Refining a nanobody against the flagellar rod protein FlgC

The target is FlgC from Planctomycetota, a protein of the rod in the flagellar basal body. The sequence used may cover just one domain.

Target sequence: MDPIEISAAGLRAQRARMDLIAANLANGDTTSARTEVRDGEVRHVPFRRKLAVLLEGAGGLPVVTVVEDRSEFRAESRPGHPHASAAGTVLFPNVDPMVEMVDMMAASRAYEANLTAVEVAKSMHQSALRILG

The site centres on two target strands, L51 to G57 and V63 to E68, where hydrophobic residues mix with a few acidic ones. Around them lie loops carrying R49, A58 and R70, and helices carrying Q14, R17, V99 and D103.

Starting nanobody: QVQLQESGGGLVQAGGSLRLSCAASGSISSNDLMGWYRQAPGKEREFVATITYGGSTIYADSVKGRFTISRDNAKNTVYLQMNSLKPEDTAVYYCAVIRVSRSGFTNRRRYWGQGTQVTVSS

Predicted complex (target, then binder):
């Protein structure tokens, strides 16, 4: 596999990861991402945290899949909230902003490393062409 | 902590079908991926398909449209329906559980079954 292709795939993977982390952060208080009808009653379902998982596909190229974090939502008593149940309970996303920010920092560092690798590979290619030419 | 038992392999003629099953026991999280890999003689183990708890799937290009992965979350069992089989599909097929941490990227421990032989004759 071409080293430039491998680094570019890594760049796309880290970008997808950062996009999901940003979405998690932006939706940390989204108490209704969709509604469900259950036994004739409308139920508000909050935003569920998303994770990017890197798998090795055929030929060693990374494939990114999105996994929903199935940990429990956080229930809080908030009578009068527009998304409260009859019992006055609101479900909040299973997003911890501190965890997301740490993950964003890790993803950003990995992105920069892949960008540097692409730039080095391009520079070596250009230098080789100048020597020949 | 995870044990995987594959079944359903065998000998089949080209164009035929097989359905593989894999029962997982032990601690399986709903964040974990389940999937199938295969290894032909003298080749490296290669990705075939994965499925999330919620039913999202990814397939290798070589099997897309012919293979279907599914899972029964209540039984912790993953299936691979293999249609339009070709001699190139001959391999040992391995069931996999991919452990996914809360961070996703940082801890991807894999558990493997012992494999089941699939042989496609022309």
């Amino acid at each position: 596999m071409d080293p430039i292709e491998i680094s570019a795939a890594g760049l796309r993977a880290q970008r997808a990861r950062m996009d999901l982390i940003a979405a998690n952060l932006a939706n940390g208080d989204t108490t209704s991402a969709r509604t469900e009808v259950r036994d004739g009653e409308v139920r508000h379902v909050p935003f569920r945290r998303k994770l990017a998982v890197l798998l090795e596909g055929a030929g060693g190229l990374p494939v990114v899949t999105v996994v929903e974090d199935r940990s429990e939502f956080r229930a809080e008593s908030r009578p009068g909230h527009p998304h409260a149940s009859a019992a006055g309970t609101v479900l909040f996303p299973n997003v911890d902003p501190m965890v997301e920010m740490v993950d964003m920092m890790a993803a950003s560092r990995a992105y920069e490393a892949n960008l540097t690798a692409v730039e080095v590979a391009k520079s070596m290619h250009q230098s080789a062409l100048r020597i020949l030419g | 902590q995870v044990q995987l038992q594959e079944s359903g392999g065998g000998l089949v003629q080209a164009g035929g079908s097989l359905r593989l099953s894999c029962a997982a026991s032990g601690s399986i999280s709903s964040n974990d991926l389940m999937g199938w890999y295969r290894q032909a003689p003298g080749k490296e183990r290669e990705f075939v398909a994965t499925i999330t708890y919620g039913g999202s799937t990814i397939y290798a290009d070589s099997v897309k449209g012919r293979f279907t992965i599914s899972r029964d979350n209540a039984k912790n069992t993953v299936y691979l329906q293999m249609n339009s089989l070709k001699p190139e599909d001959t391999a040992v097929y391995y069931c996999a559980v991919i452990r996914v941490s809360r961070s996703g990227f940082t801890n991807r421990r894999r558990y493997w079954g012992q494999g089941t032989q699939v042989t496609v004759s022309s």

Residues are numbered sequentially along each chain, not by an antibody scheme. All structures and binding outcomes here are computed, and none has been measured.

Round 1 makes three swaps in the binder's CDR3, S101G, R102N and S103R, and the result outperforms the starting design in silico. Binder R102 sat close to target R49, a like charge; asparagine removes that pairing and keeps the backbone hydrogen bond. Binder S103 only grazed the target, whereas arginine packs against target V99 and forms a salt bridge with target D103. Position 101 brushes target L51 either way. Better charge matching is a likely explanation, though this round cannot divide the credit. All three swaps carry forward.

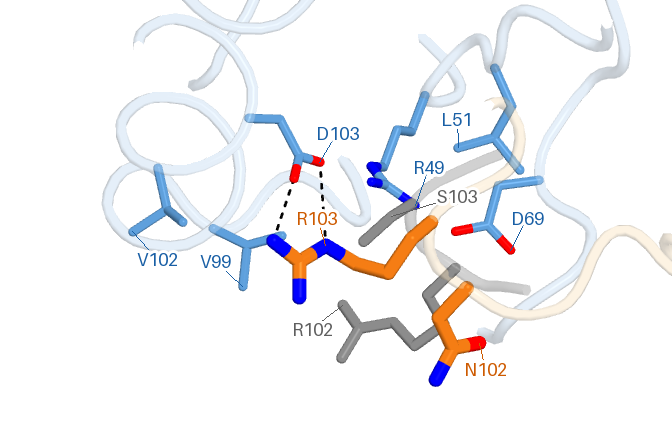
R102N and S103R near target R49, V99 and D103, with old side chains in gray, new ones in orange and target residues in blue. These views use one predicted model apiece and draw its polar contacts as dashes; the text goes by what most predictions agree on, which may be fewer bonds.

Round 2 tries G101K in CDR3, which underperforms the best design so far by a wide margin. The glycine hardly touched target L51, yet with lysine no reliable pose emerges. Lost contacts cannot explain this; perhaps the loop needs a small residue here.

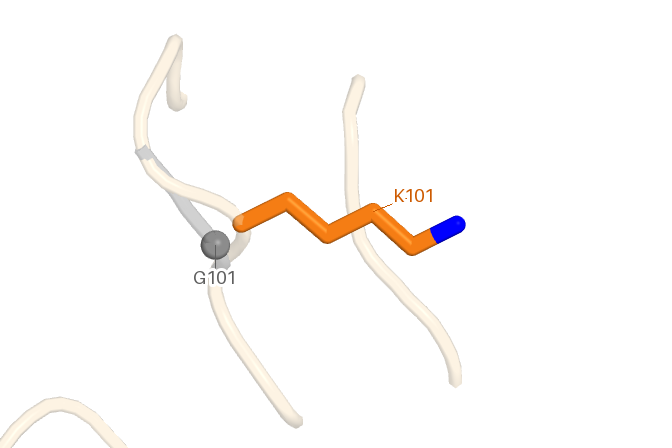
G101K, with no target residue close enough to draw.

In round 3, Y59W in CDR2 makes no real difference in silico and is not kept. Neither aromatic side chain holds a steady contact with the target.

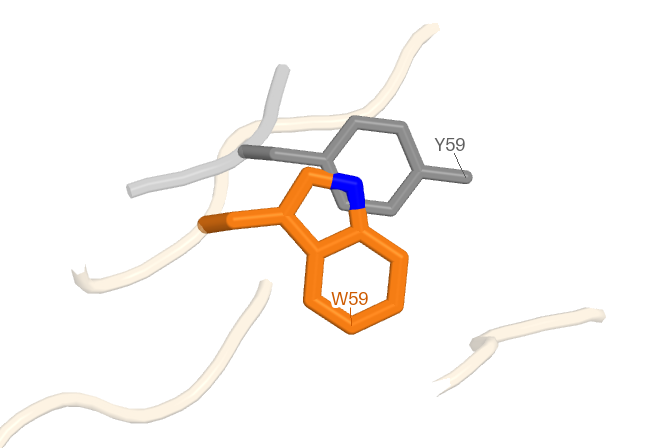
Y59W, with no target residue within drawing range.

Round 4 combines N31Y in CDR1 with R103Y and G104E in CDR3, and the variant badly underperforms. It has no dependable pose. Binder N31 had hydrogen-bonded to target D69 and the R70 backbone, binder R103 supplied the salt bridge, and binder G104 lay lightly against target L51 and A52. Any of the three swaps could be responsible.

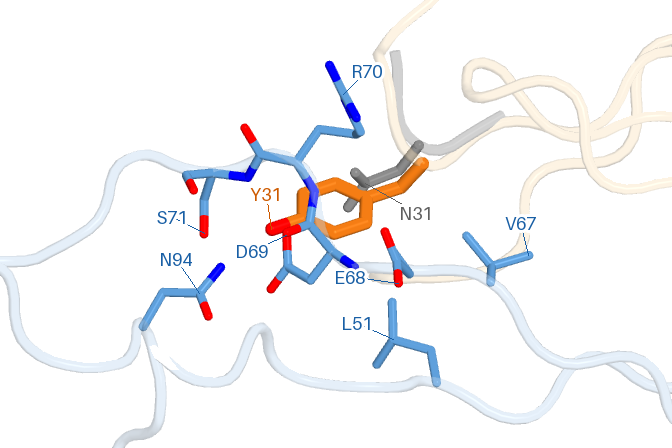
N31Y laid onto the earlier design's pose, near target E68, D69 and R70.

Round 5 tests R103E alone, and it too heavily underperforms the best design so far. The complex can no longer be modelled with confidence. Glutamate would put a negative charge beside target D103, plausibly turning attraction into repulsion.

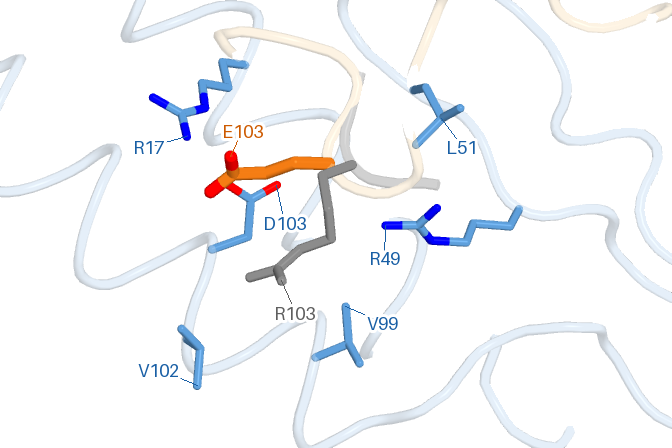
R103E near target V99, V102 and D103.

Round 6 introduces F105Y in CDR3, which underperforms in silico. The phenylalanine packs against target A13, Q14, R17, A52 and L54, and its backbone hydrogen-bonds to that of A52. Tyrosine keeps most of this, losing A13 but adding a hydrogen bond to Q14, while binder F47 picks up target E56. The new bond may not repay the cost of placing a hydroxyl in a partly nonpolar pocket.

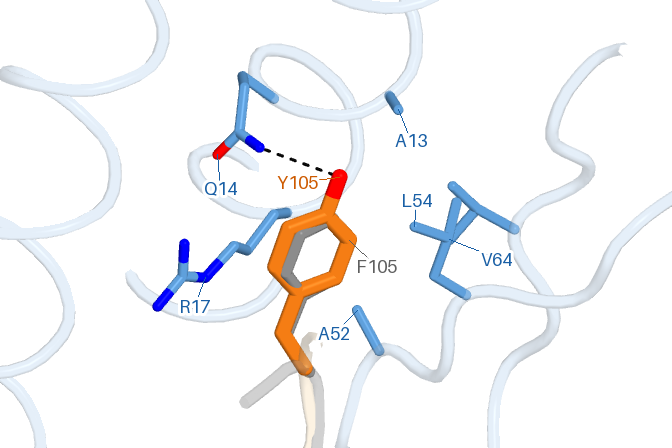
F105Y among target A13, Q14, R17, A52 and L54.

Round 7 brings Y53W in CDR2 together with N102R and R108E in CDR3, and the variant comes out level with the best design so far. Tryptophan rests on target R70 as tyrosine did, position 102 keeps its backbone bond to target R49, and position 108 only skims the strand with either charge. None is kept. Restoring R102 at no net cost hints that asparagine was not the main gain in round 1, although the other swaps could mask an effect.

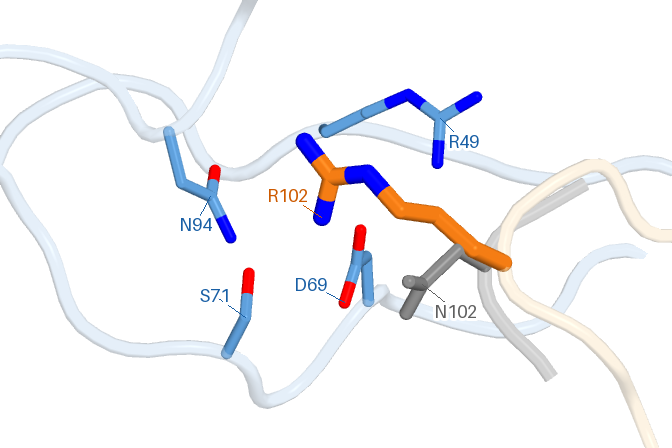
N102R near target R49, D69 and S71.

In round 8, the pair N31F and G104Y underperforms. Binder F31 trades the asparagine's hydrogen bonds for packing on target R48 and R70. Binder Y104 reaches much further than glycine, packing against target residues including L20, I21 and L51 and hydrogen-bonding to N24, E100 and the K50 backbone. Meanwhile binder S30 and Y53 lose target R70, binder L33 loses target V53, which binder F105 picks up, and binder R99 approaches the like-charged R70. The new contacts seem to come at the expense of the existing fit.

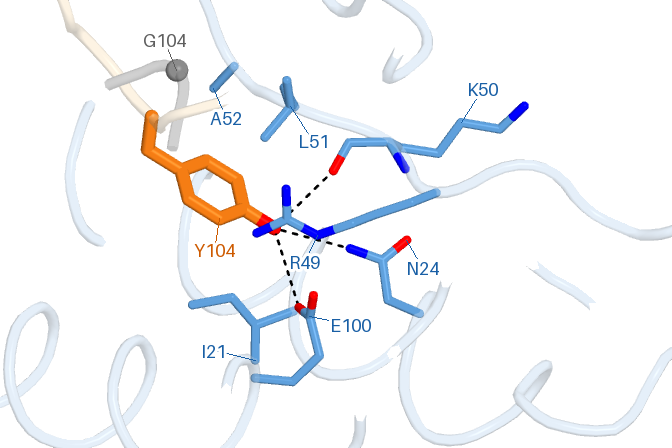
G104Y near target I21, N24, K50, L51 and E100.

Round 9 makes the swap F105E, which underperforms severely in silico. No trustworthy pose remains. Glutamate might seem a partner for target R17, but it gives up the ring that lay against A13, A52 and L54, suggesting that this pocket favors nonpolar bulk.

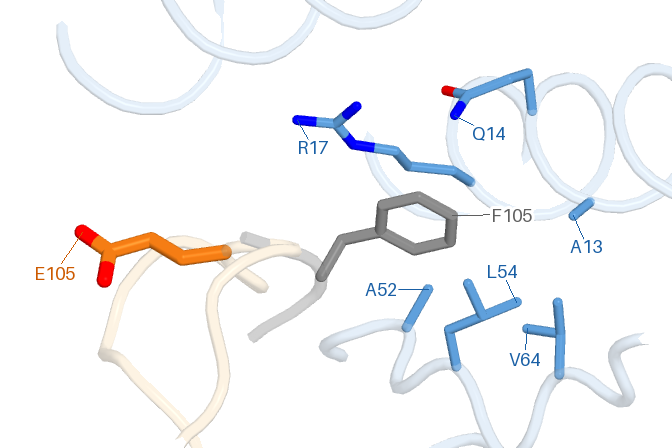
F105E laid onto the earlier design's pose, near target Q14, R17, A52 and L54.

Round 10 reverts one position with R103S and underperforms the best design so far. Without the arginine's salt bridge to target D103 and its packing on V99, the pose becomes uncertain. This isolates R103 as a contributor, and the milder loss than with glutamate fits the idea that removing an attraction costs less than reversing it.

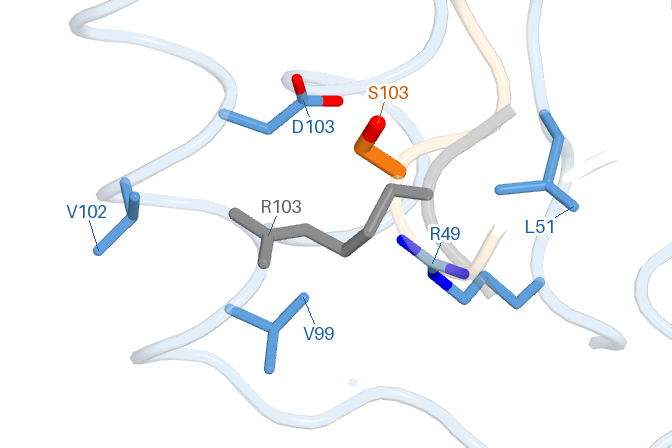
R103S near target L51, V99 and D103.

With S30T in CDR1, round 11 leaves computed performance essentially unchanged. Both small side chains lean on target R70, so the extra methyl group appears to add nothing, and serine stays.

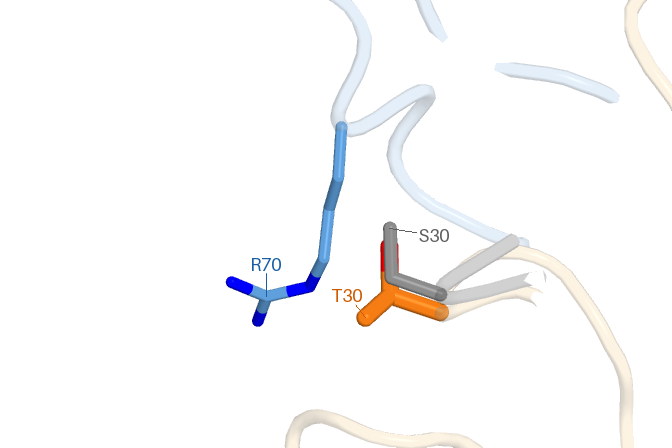
S30T beside target R70.

Round 12 tries G104T on its own, and it underperforms. The glycine made only faint contact with target L51 and A52, but threonine leaves the pose in doubt. Glycine's value may lie in the backbone shapes it allows between binder R103 and F105.

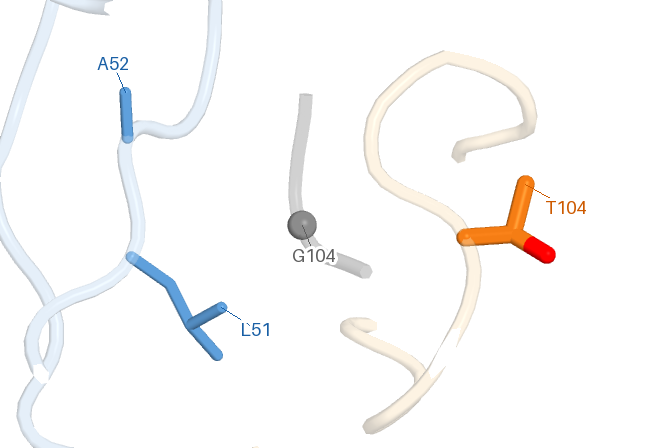
G104T laid onto the earlier design's pose, beside target L51 and A52.

Round 13 pairs V100E with G104P in CDR3, and the design underperforms by a long way. Again no convincing pose is found. Glutamate puts a charge where valine packed on target V53, and proline constrains a previously flexible backbone. Either or both could be the cause.

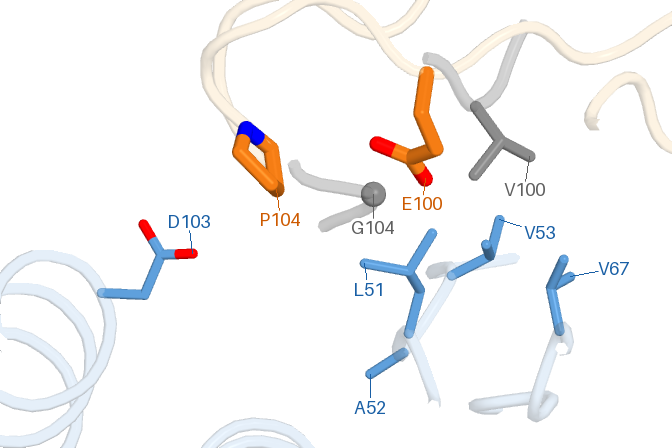
V100E and G104P laid onto the earlier design's pose, near target L51, A52, V53 and V67.

Round 14 makes the swap L33I in CDR1, which greatly outperforms the best design so far in silico. Leucine packed on target V53 and V67; isoleucine keeps both and adds L55. Binder framework residues Y37 and F47 now pack on target E56, with Y37 also hydrogen-bonding to it, while binder T50 lets go of L55 and binder I58 of T65. Branching closer to the backbone may seat the nanobody better on these hydrophobic strands. The swap carries forward.

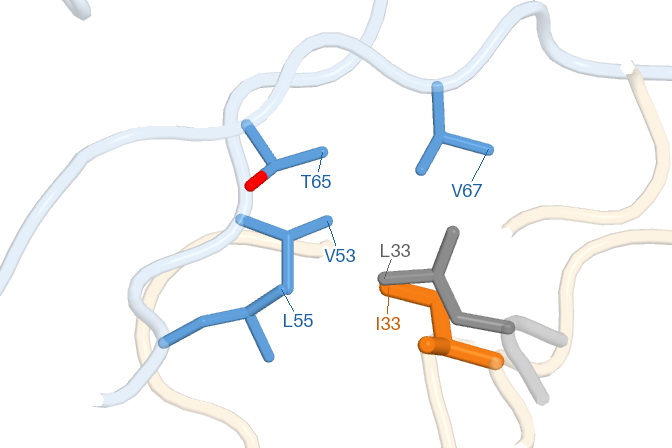
L33I against target V53, L55, T65 and V67.

In round 15, S29F in CDR1 and Y59L in CDR2 together outperform the best design so far. Binder S29 had no steady contact, whereas phenylalanine packs on target R70 as binder S30 releases it. Binder N31 exchanges its hydrogen bonds to target D69 and R70 for one to the E68 backbone and now packs on R70, and binder V100 gains target V67. Position 59 just brushes target A58 before and after. The ring against arginine is the likelier source of the gain, but neither swap is tested alone. Both are kept.

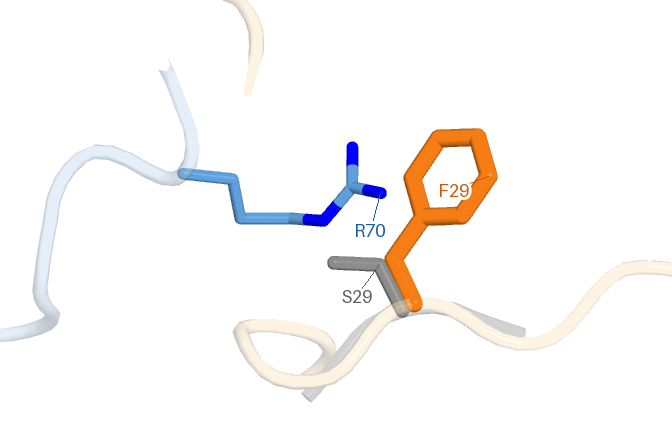
S29F beside target R70, with the old binder laid onto the new pose.

The best design overall carries S29F, L33I, Y59L, S101G, R102N and S103R. It far outperforms the starting nanobody in silico, and its interface is predicted with confidence.

Final nanobody: QVQLQESGGGLVQAGGSLRLSCAASGSIFSNDIMGWYRQAPGKEREFVATITYGGSTILADSVKGRFTISRDNAKNTVYLQMNSLKPEDTAVYYCAVIRVGNRGFTNRRRYWGQGTQVTVSS

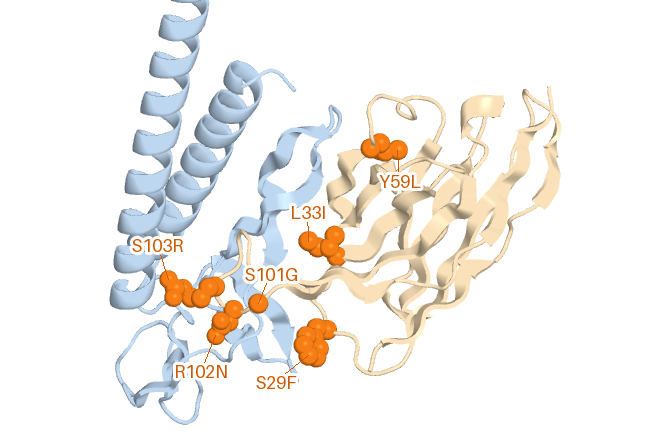
The whole final complex, with the target pale blue, the binder pale orange and side chains that differ from the start as orange spheres.

Against this target, the predictions favor a hydrophobic centre with well-matched edges. Binder I33, I98 and V100 cover target V53, L55 and V67, with isoleucine clearly preferred over leucine at 33. Binder position 105 favors phenylalanine against target Q14, R17 and L54, its backbone pairing with the strand. Position 103 favors arginine facing target D103. At the edges, binder F29 and N31 meet target R70, while binder Y37, F47 and R110 surround target E56, the last through a salt bridge, though these three were never varied.

The predictions disfavor acidic residues at binder positions 103 and 105, a hydroxyl on the ring at 105, lysine at 101, and the tested replacements for glycine at 104. Extra contacts are not enough when they appear to disturb the fit on the target's strands.